Scientist: What is the target, and where does the antibody sit on it?

Colleague: It is a GIY-YIG nuclease family protein from Photobacterium leiognathi. The site is a helical stretch near its C-terminus, with neighbouring strands and the N-terminal loop. All structures and changes in binding here are computed predictions, unconfirmed by measurement.

Scientist: The target sequence is MSYSTNYKNATFVYISYSKQSNLFKVGITKNTSRRIDSINQAKLGMVSDWVYIGFVKLGAGASGQTETMLLKSLRQFKYCANYGNKKATYSNEVLRCTLSTIMTDCCRYMSSEDYILLRDAVNFRLEFILKDYNLTYSLPSWFSR

The starting Fv is VH: EVQLVESGGGLVQPGGSLRLSCAASGFNVSETFNSWVRQAPGKGLEWVATIRGSRGRTYYLDSVKGRFTISRDSSKNTLYLQMNSLRAEDTAVYYCAPLTPYSPNYWGQGTLVTVSS VL: DIQMTQSPSSLSASVGDRVTITCKASQNIFDIVAWYQQKPGKAPKTLIYLAKYLKTGVPSRFSGSGSGTDFTLTISSLQPEDFATYFCLQLDSLPYTFGQGTKVEIK

Backbone model:
């Protein structure tokens, strides 16, 4: 398929979270509803309560680059998460860290335009959709100014 | 509270120029996406231009590209639209708004631009 | 460019009526739609964003639904102050594009 469509391989970057396991996942997808359903059906981390913290449409090129930078910078936080019956593989990129850590790296490595989109998506979901999760984040003072 | 106040509209001849201003309060213009939207008399709304991010990347409706320039002054927390080579079809009320996909939008009151001989 | 086709273009209704306005996108825009109210001579006022979330201060008689290409704004019990023109806006892709508007008039 040519990449010359109006949306040029529309792809999202996402952050997902499981409250039961207190684990995060960063990834990309062309279909946000199918992706979260697939993660839960596979019982990544032995749980099925994965929700999005946020997702933004950046397009295939920018989304792939963003995911690559983030997973590279966050590699020390990788957690070996089993599926419902076995150990996790690297293709699932599960993280044991704080949302503050993830958002700090997003702010550091994403363009300001892309970060603003992601920040707004995350803030909206934390305030209106996930308020009962008691999830918050902060950036270092030199970012949040 | 968020407030947006547009100014600088008026009557201008075809081929003339105007600069619109939008004074913002309650948020920092450099930390959000800011847009101009226009509405010709008796017509619908039309997006005109957006300035995004801390670097200030700009985007324009094709019919105004090359003639209009969106900008901002962070020290005055003000958004601008420089309009050159004005045409009759540019006649409209011009609104500023921080249009983003993921957060609530706010609108100013608008300023009227009339391009007429 | 994404076309937003709004229907009906106008309607007449009485106070207390249930009003439904639809907006159809020419391609998938997920849930990235906002709804606005505009009274004559006034700026637009944001009602709903991300297809279904009310902006703070908007009365609960307003609701939004839909995803993909088909979106609906509903006013459950029309009030005198609701006679206005309503617009949808897709915020998925530049250029951002508005529906043509729906004028809601008193019967």
């Amino acid at each position: 398929m040519s990449y010359s469509t109006n949306y040029k391989n529309a792809t999202f970057v996402y952050i997902s979270y499981s409250k039961q396991s207190n684990l995060f996942k960063v990834g990309i997808t062309k279909n946000t509803s199918r992706r979260i359903d697939s993660i839960n059906q596979a019982k990544l981390g032995m749980v099925s309560d994965w929700v999005y913290i946020g997702f933004v449409k950046l397009g295939a090129g920018a989304s792939g680059q963003t995911e690559t930078m983030l997973l590279k910078s966050l590699r020390q936080f990788k957690y070996c998460a089993n599926y419902g019956n076995k150990k996790a593989t690297y293709s699932n990129e599960v993280l044991r860290c704080t949302l503050s850590t993830i958002m700090t790296d997003c702010c550091r490595y994403m363009s300001s335009e892309d970060y603003i989109l992601l920040r707004d998506a995350v803030n909206f979901r934390l305030e209106f959709i996930l308020k009962d999760y008691n999830l918050t984040y902060s950036l270092p003072s030199w970012f949040s100014r | 509270e968020v407030q947006l106040v547009e100014s600088g509209g008026g009557l201008v001849q075809p081929g003339g120029s105007l600069r619109l201003s939008c004074a913002a309060s309650g948020f920092n213009v450099s930390e959000t996406f800011n847009s101009w939207v226009r509405q010709a008399p008796g017509k619908g709304l039309e997006w005109v231009a957006t300035i995004r991010g801390s670097r200030g990347r700009t985007y324009y409706l094709d019919s105004v590209k090359g003639r209009f320039t969106i900008s901002r002054d962070s020290s005055k927390n003000t958004l601008y639209l420089q309009m050159n080579s004005l045409r009759a079809e540019d006649t409209a009320v011009y609104y500023c708004a921080p249009l983003t996909p993921y957060s609530p939008n706010y609108w100013g009151q608008g300023t009227l631009v009339t391009v007429s001989s | 460019d994404i076309q937003m086709t709004q229907s009906p273009s106008s309607l007449s209704a009485s106070v207390g009526d249930r009003v439904t306005i639809t907006c159809k996108a020419s391609q998938n825009i997920f849930d990235i739609v906002a709804w606005y109210q505009q009274k004559p001579g006034k700026a637009p006022k944001t009602l709903i964003y991300l297809a279904k979330y009310l902006k703070t201060g908007v009365p609960s008689r307003f609701s939004g639904s839909g995803s993909g290409t088909d979106f609906t704004l509903t006013i459950s019990s029309l009030q005198p102050e609701d006679f206005a023109t309503y617009f949808c806006l897709q915020l998925d892709s530049l250029p951002y594009t508005f529906g043509q508007g729906t004028k809601v008039e008193i019967k």

Colleague: Numbering runs sequentially along each chain. Antibody residues carry VH or VL, and unlabelled residues are the target's. The template is the best design so far, on which each mutant is built.

Scientist: What does VH Arg52Ala+Gly53Gln+Arg57Asn do?

Colleague: Both CDR-H2 arginines lie against Glu113, VH Arg57 forming a salt bridge, while VH Gly53 grazes Ser112 and Ile116. The mutant ranks far worse and has no reliable pose. Removing two positive charges beside a glutamate may be costly, though the swaps cannot be separated.

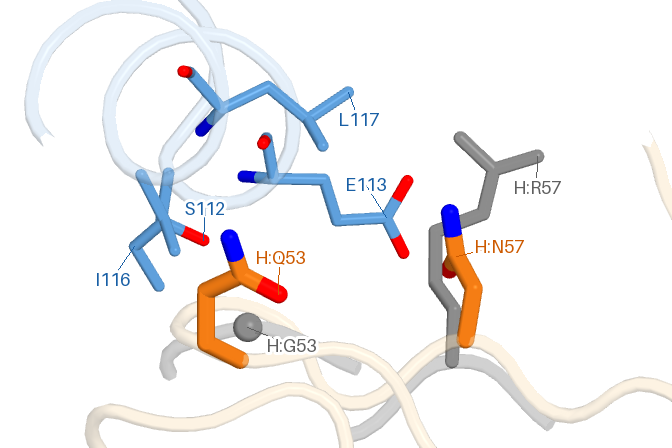
VH Gly53Gln+Arg57Asn overlaid on the template pose near Ser112, Glu113 and Ile116, with old side chains gray, new ones orange and target residues blue. In every panel, a dashed line is a polar contact in that particular model; a bond that most other predictions lack is treated as absent in the text.

Scientist: And VH Ser54Gly+Ser103Tyr with VL Tyr53Thr?

Colleague: VH Ser54 hydrogen-bonds to Ser112, VH Ser103 brushes Asp120, and VL Tyr53 rests on Phe124 and Ile129. Predicted affinity is much lower, and the placement becomes uncertain. A lost hydroxyl, added bulk or a lost ring could each contribute.

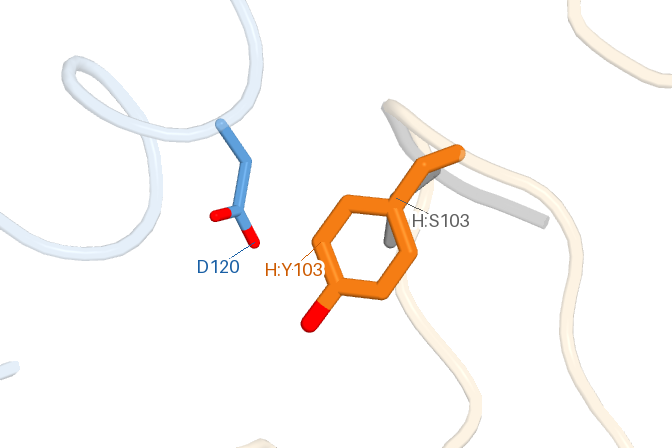
VH Ser103Tyr overlaid on the template pose beside Asp120.

Scientist: How about VH Phe33Val with VL Gln27Asn+Asp92Glu?

Colleague: VH Phe33, in CDR-H1, covers Glu113, Ile116 and Leu117. VL Gln27 skims Asn6, and VL Asp92 pairs with Lys57. The combination is predicted to bind far worse, with no dependable model of the complex. Valine may be too small to replace the ring, but it is not the only change.

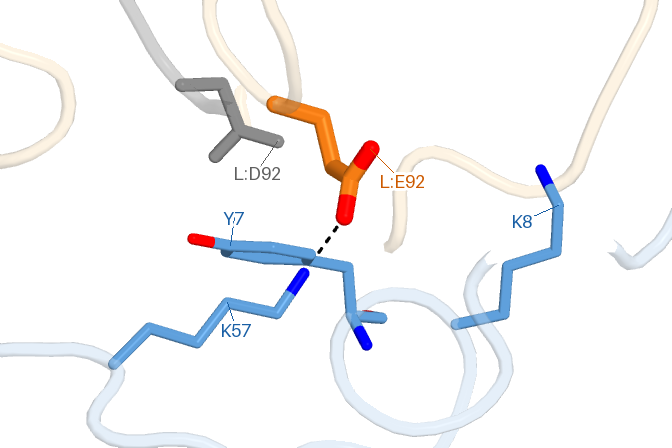
VL Asp92Glu with Tyr7, Lys8 and Lys57.

Scientist: What about VH Tyr102Phe alone?

Colleague: That CDR-H3 tyrosine lies against Val56, Leu117, Asp120 and Ala121. The swap is predicted to impair binding severely, leaving the pose unresolved. Only a hydroxyl goes, and it has no evident hydrogen bond, so the contacts don't explain this.

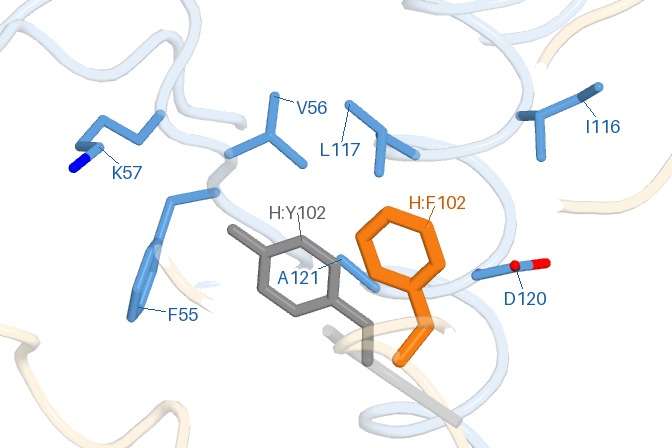
VH Tyr102Phe overlaid on the template pose among Val56, Leu117, Asp120 and Ala121.

Scientist: And VH Thr100Met, in the same loop?

Colleague: The threonine only just reaches Asp120. This swap is predicted to improve binding, and the mutant becomes the template. Methionine settles against Ile116 and Asp120, and VH Ser103 gains a hydrogen bond to Asp120. The longer, flexible side chain probably fills space that threonine leaves open.

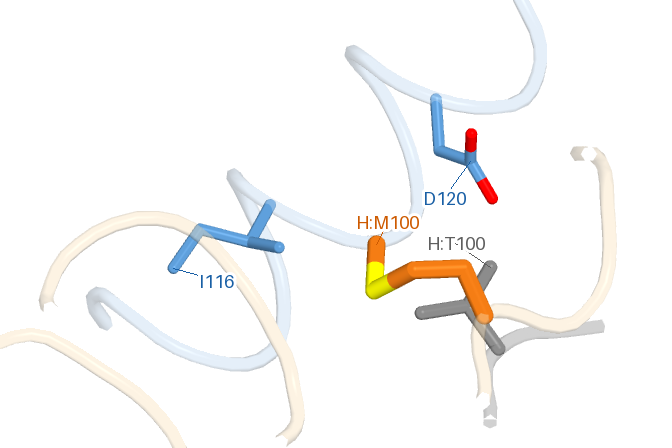
VH Thr100Met with Ile116 and Asp120.

Scientist: What happens with VH Arg52Thr+Tyr102Phe and VL Ile32Tyr?

Colleague: In this template, VH Arg52 has a salt bridge to Glu113. VH Tyr102 touches Asp120 and Ala121, its backbone hydrogen-bonding to Asp120. VL Ile32 has no lasting contact. The mutant ranks better, so all three swaps carry forward.

VH Thr52 hydrogen-bonds to and packs against Glu113, which VH Tyr59 now also leans on. VH Phe102 covers Val56, Leu117, Asp120 and Ala121, and VL Tyr32 grazes Phe12. The VH Ser103 hydrogen bond goes, as does a contact between VL Phe30 and Lys57. Closer packing may outweigh those losses, but no single swap earns the credit. Since VH Tyr102Phe fares badly alone, its effect seems to depend on context.

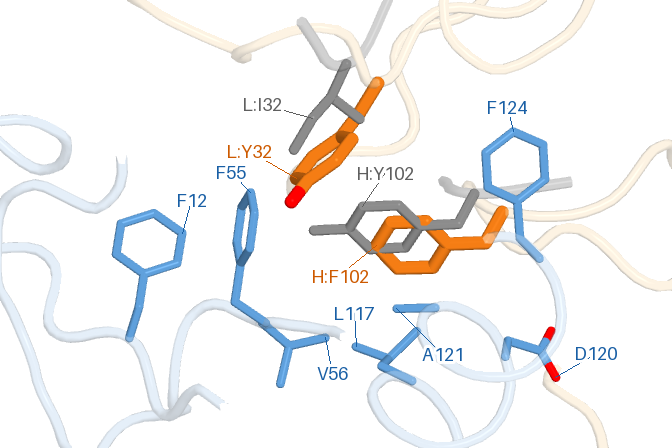
VH Tyr102Phe and VL Ile32Tyr with Phe12, Val56, Leu117, Asp120 and Ala121.

Scientist: How does VH Glu31Asn+Arg57Glu with VL Leu50Phe fare?

Colleague: VH Glu31 holds Arg119 through a salt bridge and a backbone hydrogen bond. VH Arg57 pairs with Glu113, and VL Leu50 rests on Phe124. Predicted affinity is lower, so the template stays.

VH Asn31 keeps the backbone bond and adds one to the backbone of Arg145, while VL Phe50 still meets Phe124. VH Phe102 trades its Leu117 contact for a backbone bond to Asp120. Both salt bridges vanish, however, and VH Glu57 puts negative charge beside Glu113, so electrostatics is the likely cause.

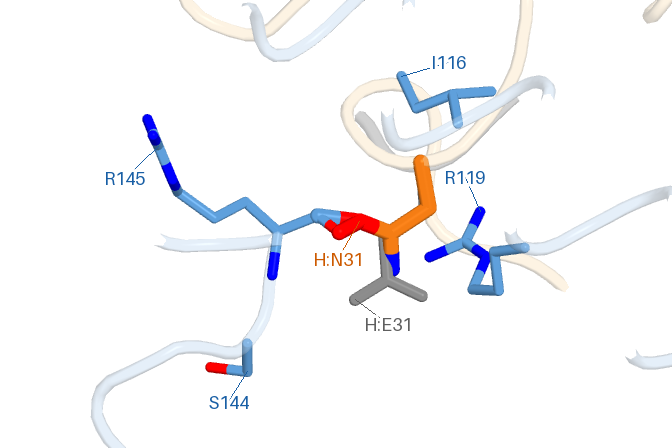
VH Glu31Asn with Arg119 and Arg145.

Scientist: What does VH Thr52Ile do?

Colleague: The threonine sits against Glu113 and hydrogen-bonds to it. The mutant is predicted to bind much worse and finds no convincing placement. Isoleucine is also beta-branched but is larger and nonpolar, which suggests the carboxylate needs a polar partner here, as both arginine and threonine provide.

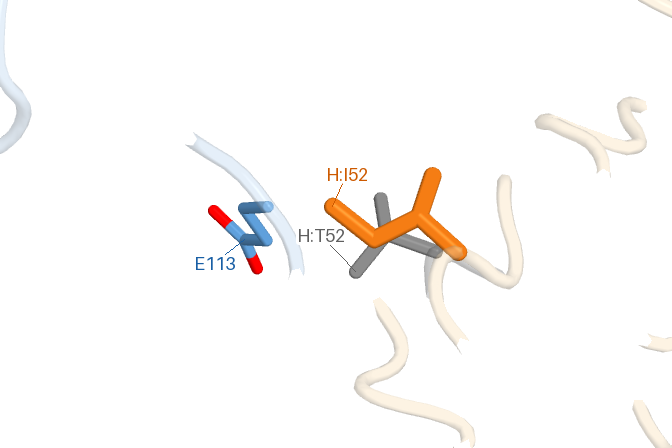
VH Thr52Ile overlaid on the template pose beside Glu113.

Scientist: And VH Gly53Tyr with VL Asn28Ile+Tyr53Leu?

Colleague: VH Gly53 lies just off Ser112 and Ile116, VL Asn28 brushes Tyr7, and VL Tyr53 meets Phe124. This ranks far worse, with no trustworthy pose. Both mutants that enlarge this glycine do poorly, hinting at little room, although each carries other swaps.

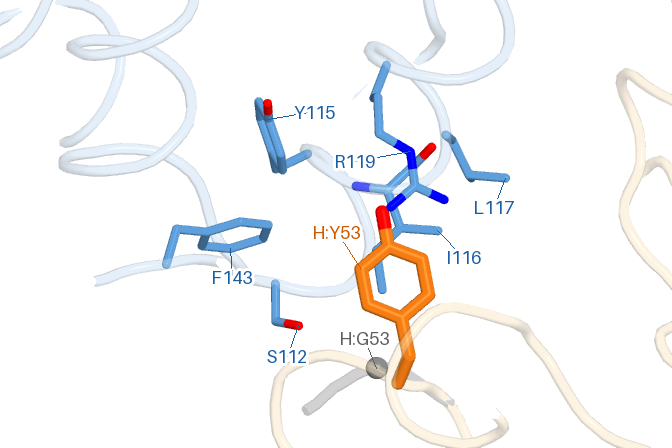
VH Gly53Tyr overlaid on the template pose near Ser112, Tyr115 and Ile116.

Scientist: What about VH Phe33Arg?

Colleague: The ring still spans Glu113, Ile116 and Leu117. Predicted affinity is sharply lower, and the model cannot place the antibody with confidence. Arginine could in principle pair with Glu113, but the two aliphatic residues apparently need a broad nonpolar partner. That also fits the valine mutant.

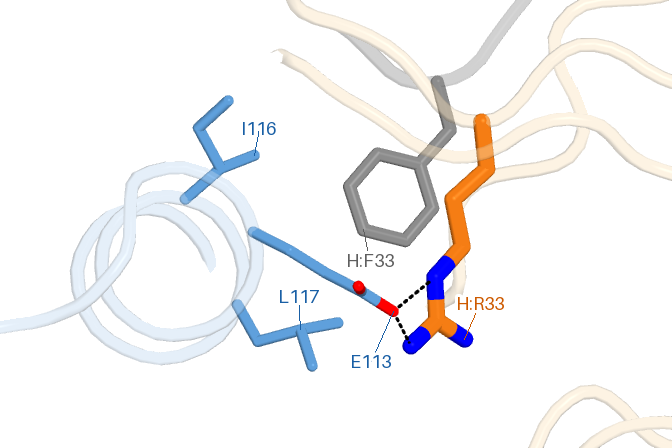
VH Phe33Arg with Glu113, Ile116 and Leu117.

Scientist: What comes of VL Phe30Tyr+Lys52Arg+Tyr53His?

Colleague: VL Phe30, in CDR-L1, lies on Tyr7 and Phe12. In CDR-L2, VL Lys52 makes no consistent contact and VL Tyr53 touches Phe124. The mutant is predicted to bind better and becomes the template.

The pose shifts. VL Tyr30 keeps both aromatic partners and hydrogen-bonds to the backbone of Lys8. VL His53 reaches Phe128 as well as Phe124, and VL Arg52 skims Met1. VL Asp31 and VL Tyr32 now press on Tyr7, the aspartate also hydrogen-bonding to it. A fuller grip on the N-terminal loop plausibly helps, though the gain belongs to the set.

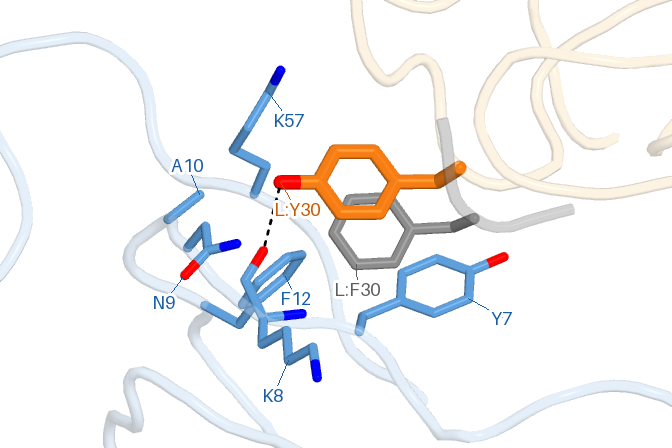
VL Phe30Tyr with Tyr7, Lys8 and Phe12.

Scientist: And VH Thr32Met?

Colleague: That threonine makes only glancing contact with Ile116. The swap is predicted to impair binding greatly, and no clear pose emerges. So light a contact doesn't explain it, though a longer side chain might disturb CDR-H1.

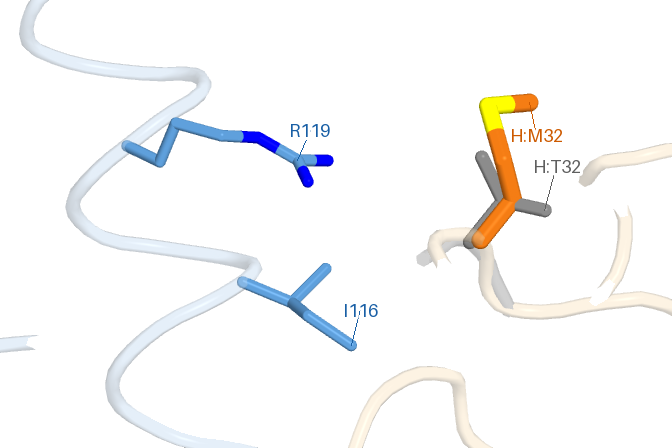
VH Thr32Met overlaid on the template pose near Ile116 and Arg119.

Scientist: How about VH Glu31Pro+Arg55Tyr with VL Tyr32Ala?

Colleague: VH Glu31 has its salt bridge and backbone bond to Arg119, VH Arg55 brushes Ser112, and VL Tyr32 rests on Tyr7. The mutant ranks much worse, its placement in doubt. Proline removes a charge and constrains the backbone, while alanine removes a ring, and either could matter.

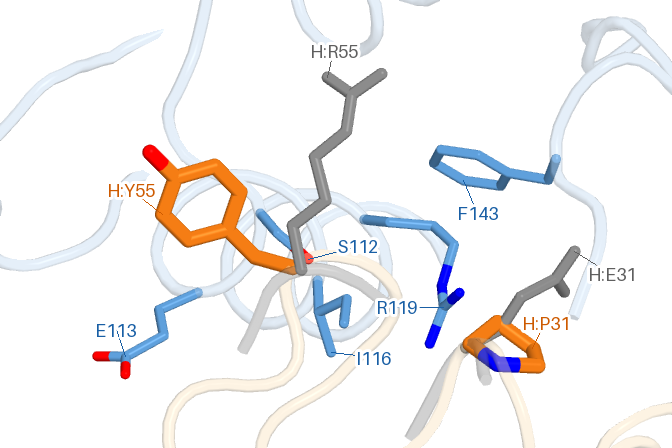
VH Glu31Pro+Arg55Tyr overlaid on the template pose near Ser112 and Arg119.

Scientist: And VH Thr52Tyr+Arg57Lys with VL Tyr30Pro?

Colleague: VH Thr52 and VH Arg57 both hold Glu113, while VL Tyr30 engages Tyr7, Lys8 and Phe12. Predicted affinity is far lower, and the antibody adopts a different pose. VH Tyr52 only grazes Ser2, Glu113 and Leu117, VH Lys57 brushes Met1, and VL Pro30 lies on Phe12 and Phe55. Losing the polar links to both Glu113 and Lys8 may explain the drop.

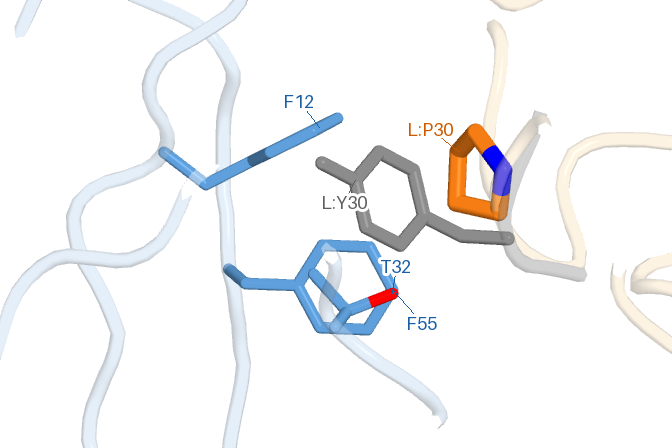
VL Tyr30Pro with the template overlaid on the new pose, near Phe12, Thr32 and Phe55.

Scientist: Which design is best overall?

Colleague: The one carrying VH Arg52Thr+Thr100Met+Tyr102Phe and VL Phe30Tyr+Ile32Tyr+Lys52Arg+Tyr53His. It ranks far better than the start, with a confidently predicted interface.

Its sequence is VH: EVQLVESGGGLVQPGGSLRLSCAASGFNVSETFNSWVRQAPGKGLEWVATITGSRGRTYYLDSVKGRFTISRDSSKNTLYLQMNSLRAEDTAVYYCAPLMPFSPNYWGQGTLVTVSS VL: DIQMTQSPSSLSASVGDRVTITCKASQNIYDYVAWYQQKPGKAPKTLIYLARHLKTGVPSRFSGSGSGTDFTLTISSLQPEDFATYFCLQLDSLPYTFGQGTKVEIK

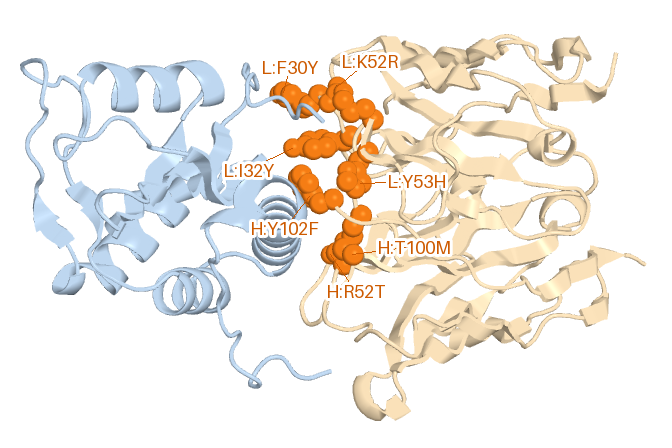
The whole final complex, with the target pale blue, the antibody pale orange and side chains that differ from the start as orange spheres.

Scientist: So what does this target want from a binder?

Colleague: The predictions favor nonpolar packing on the helix, flanked by polar partners. VH Phe33 and VH Pro101 cover the Ile116 and Leu117 patch, VH Met100 reaches Asp120, and a ring at VH 102 meets Val56, Asp120 and Ala121. Glu113 suits hydrogen-bond donors and positive charge, supplied by VH Thr52, VH Tyr59 and VH Arg57. Arg119 and Lys57 pair with the acidic VH Glu31 and VL Asp92.

On the light-chain side, they favor rings and hydrogen bonds around Tyr7, Lys8 and Phe12, from VL Tyr30, VL Asp31 and VL Tyr32. VL Tyr49, VL Leu50 and VL His53 cover Phe124, with the histidine extending to Phe128.

Single swaps argue against arginine at VH 33, isoleucine at VH 52 and methionine at VH 32, and show that phenylalanine at VH 102 depends on context. Less directly, the combined swaps argue against negative charge beside Glu113, bulk at VH 53, and proline at VH 31 or VL 30.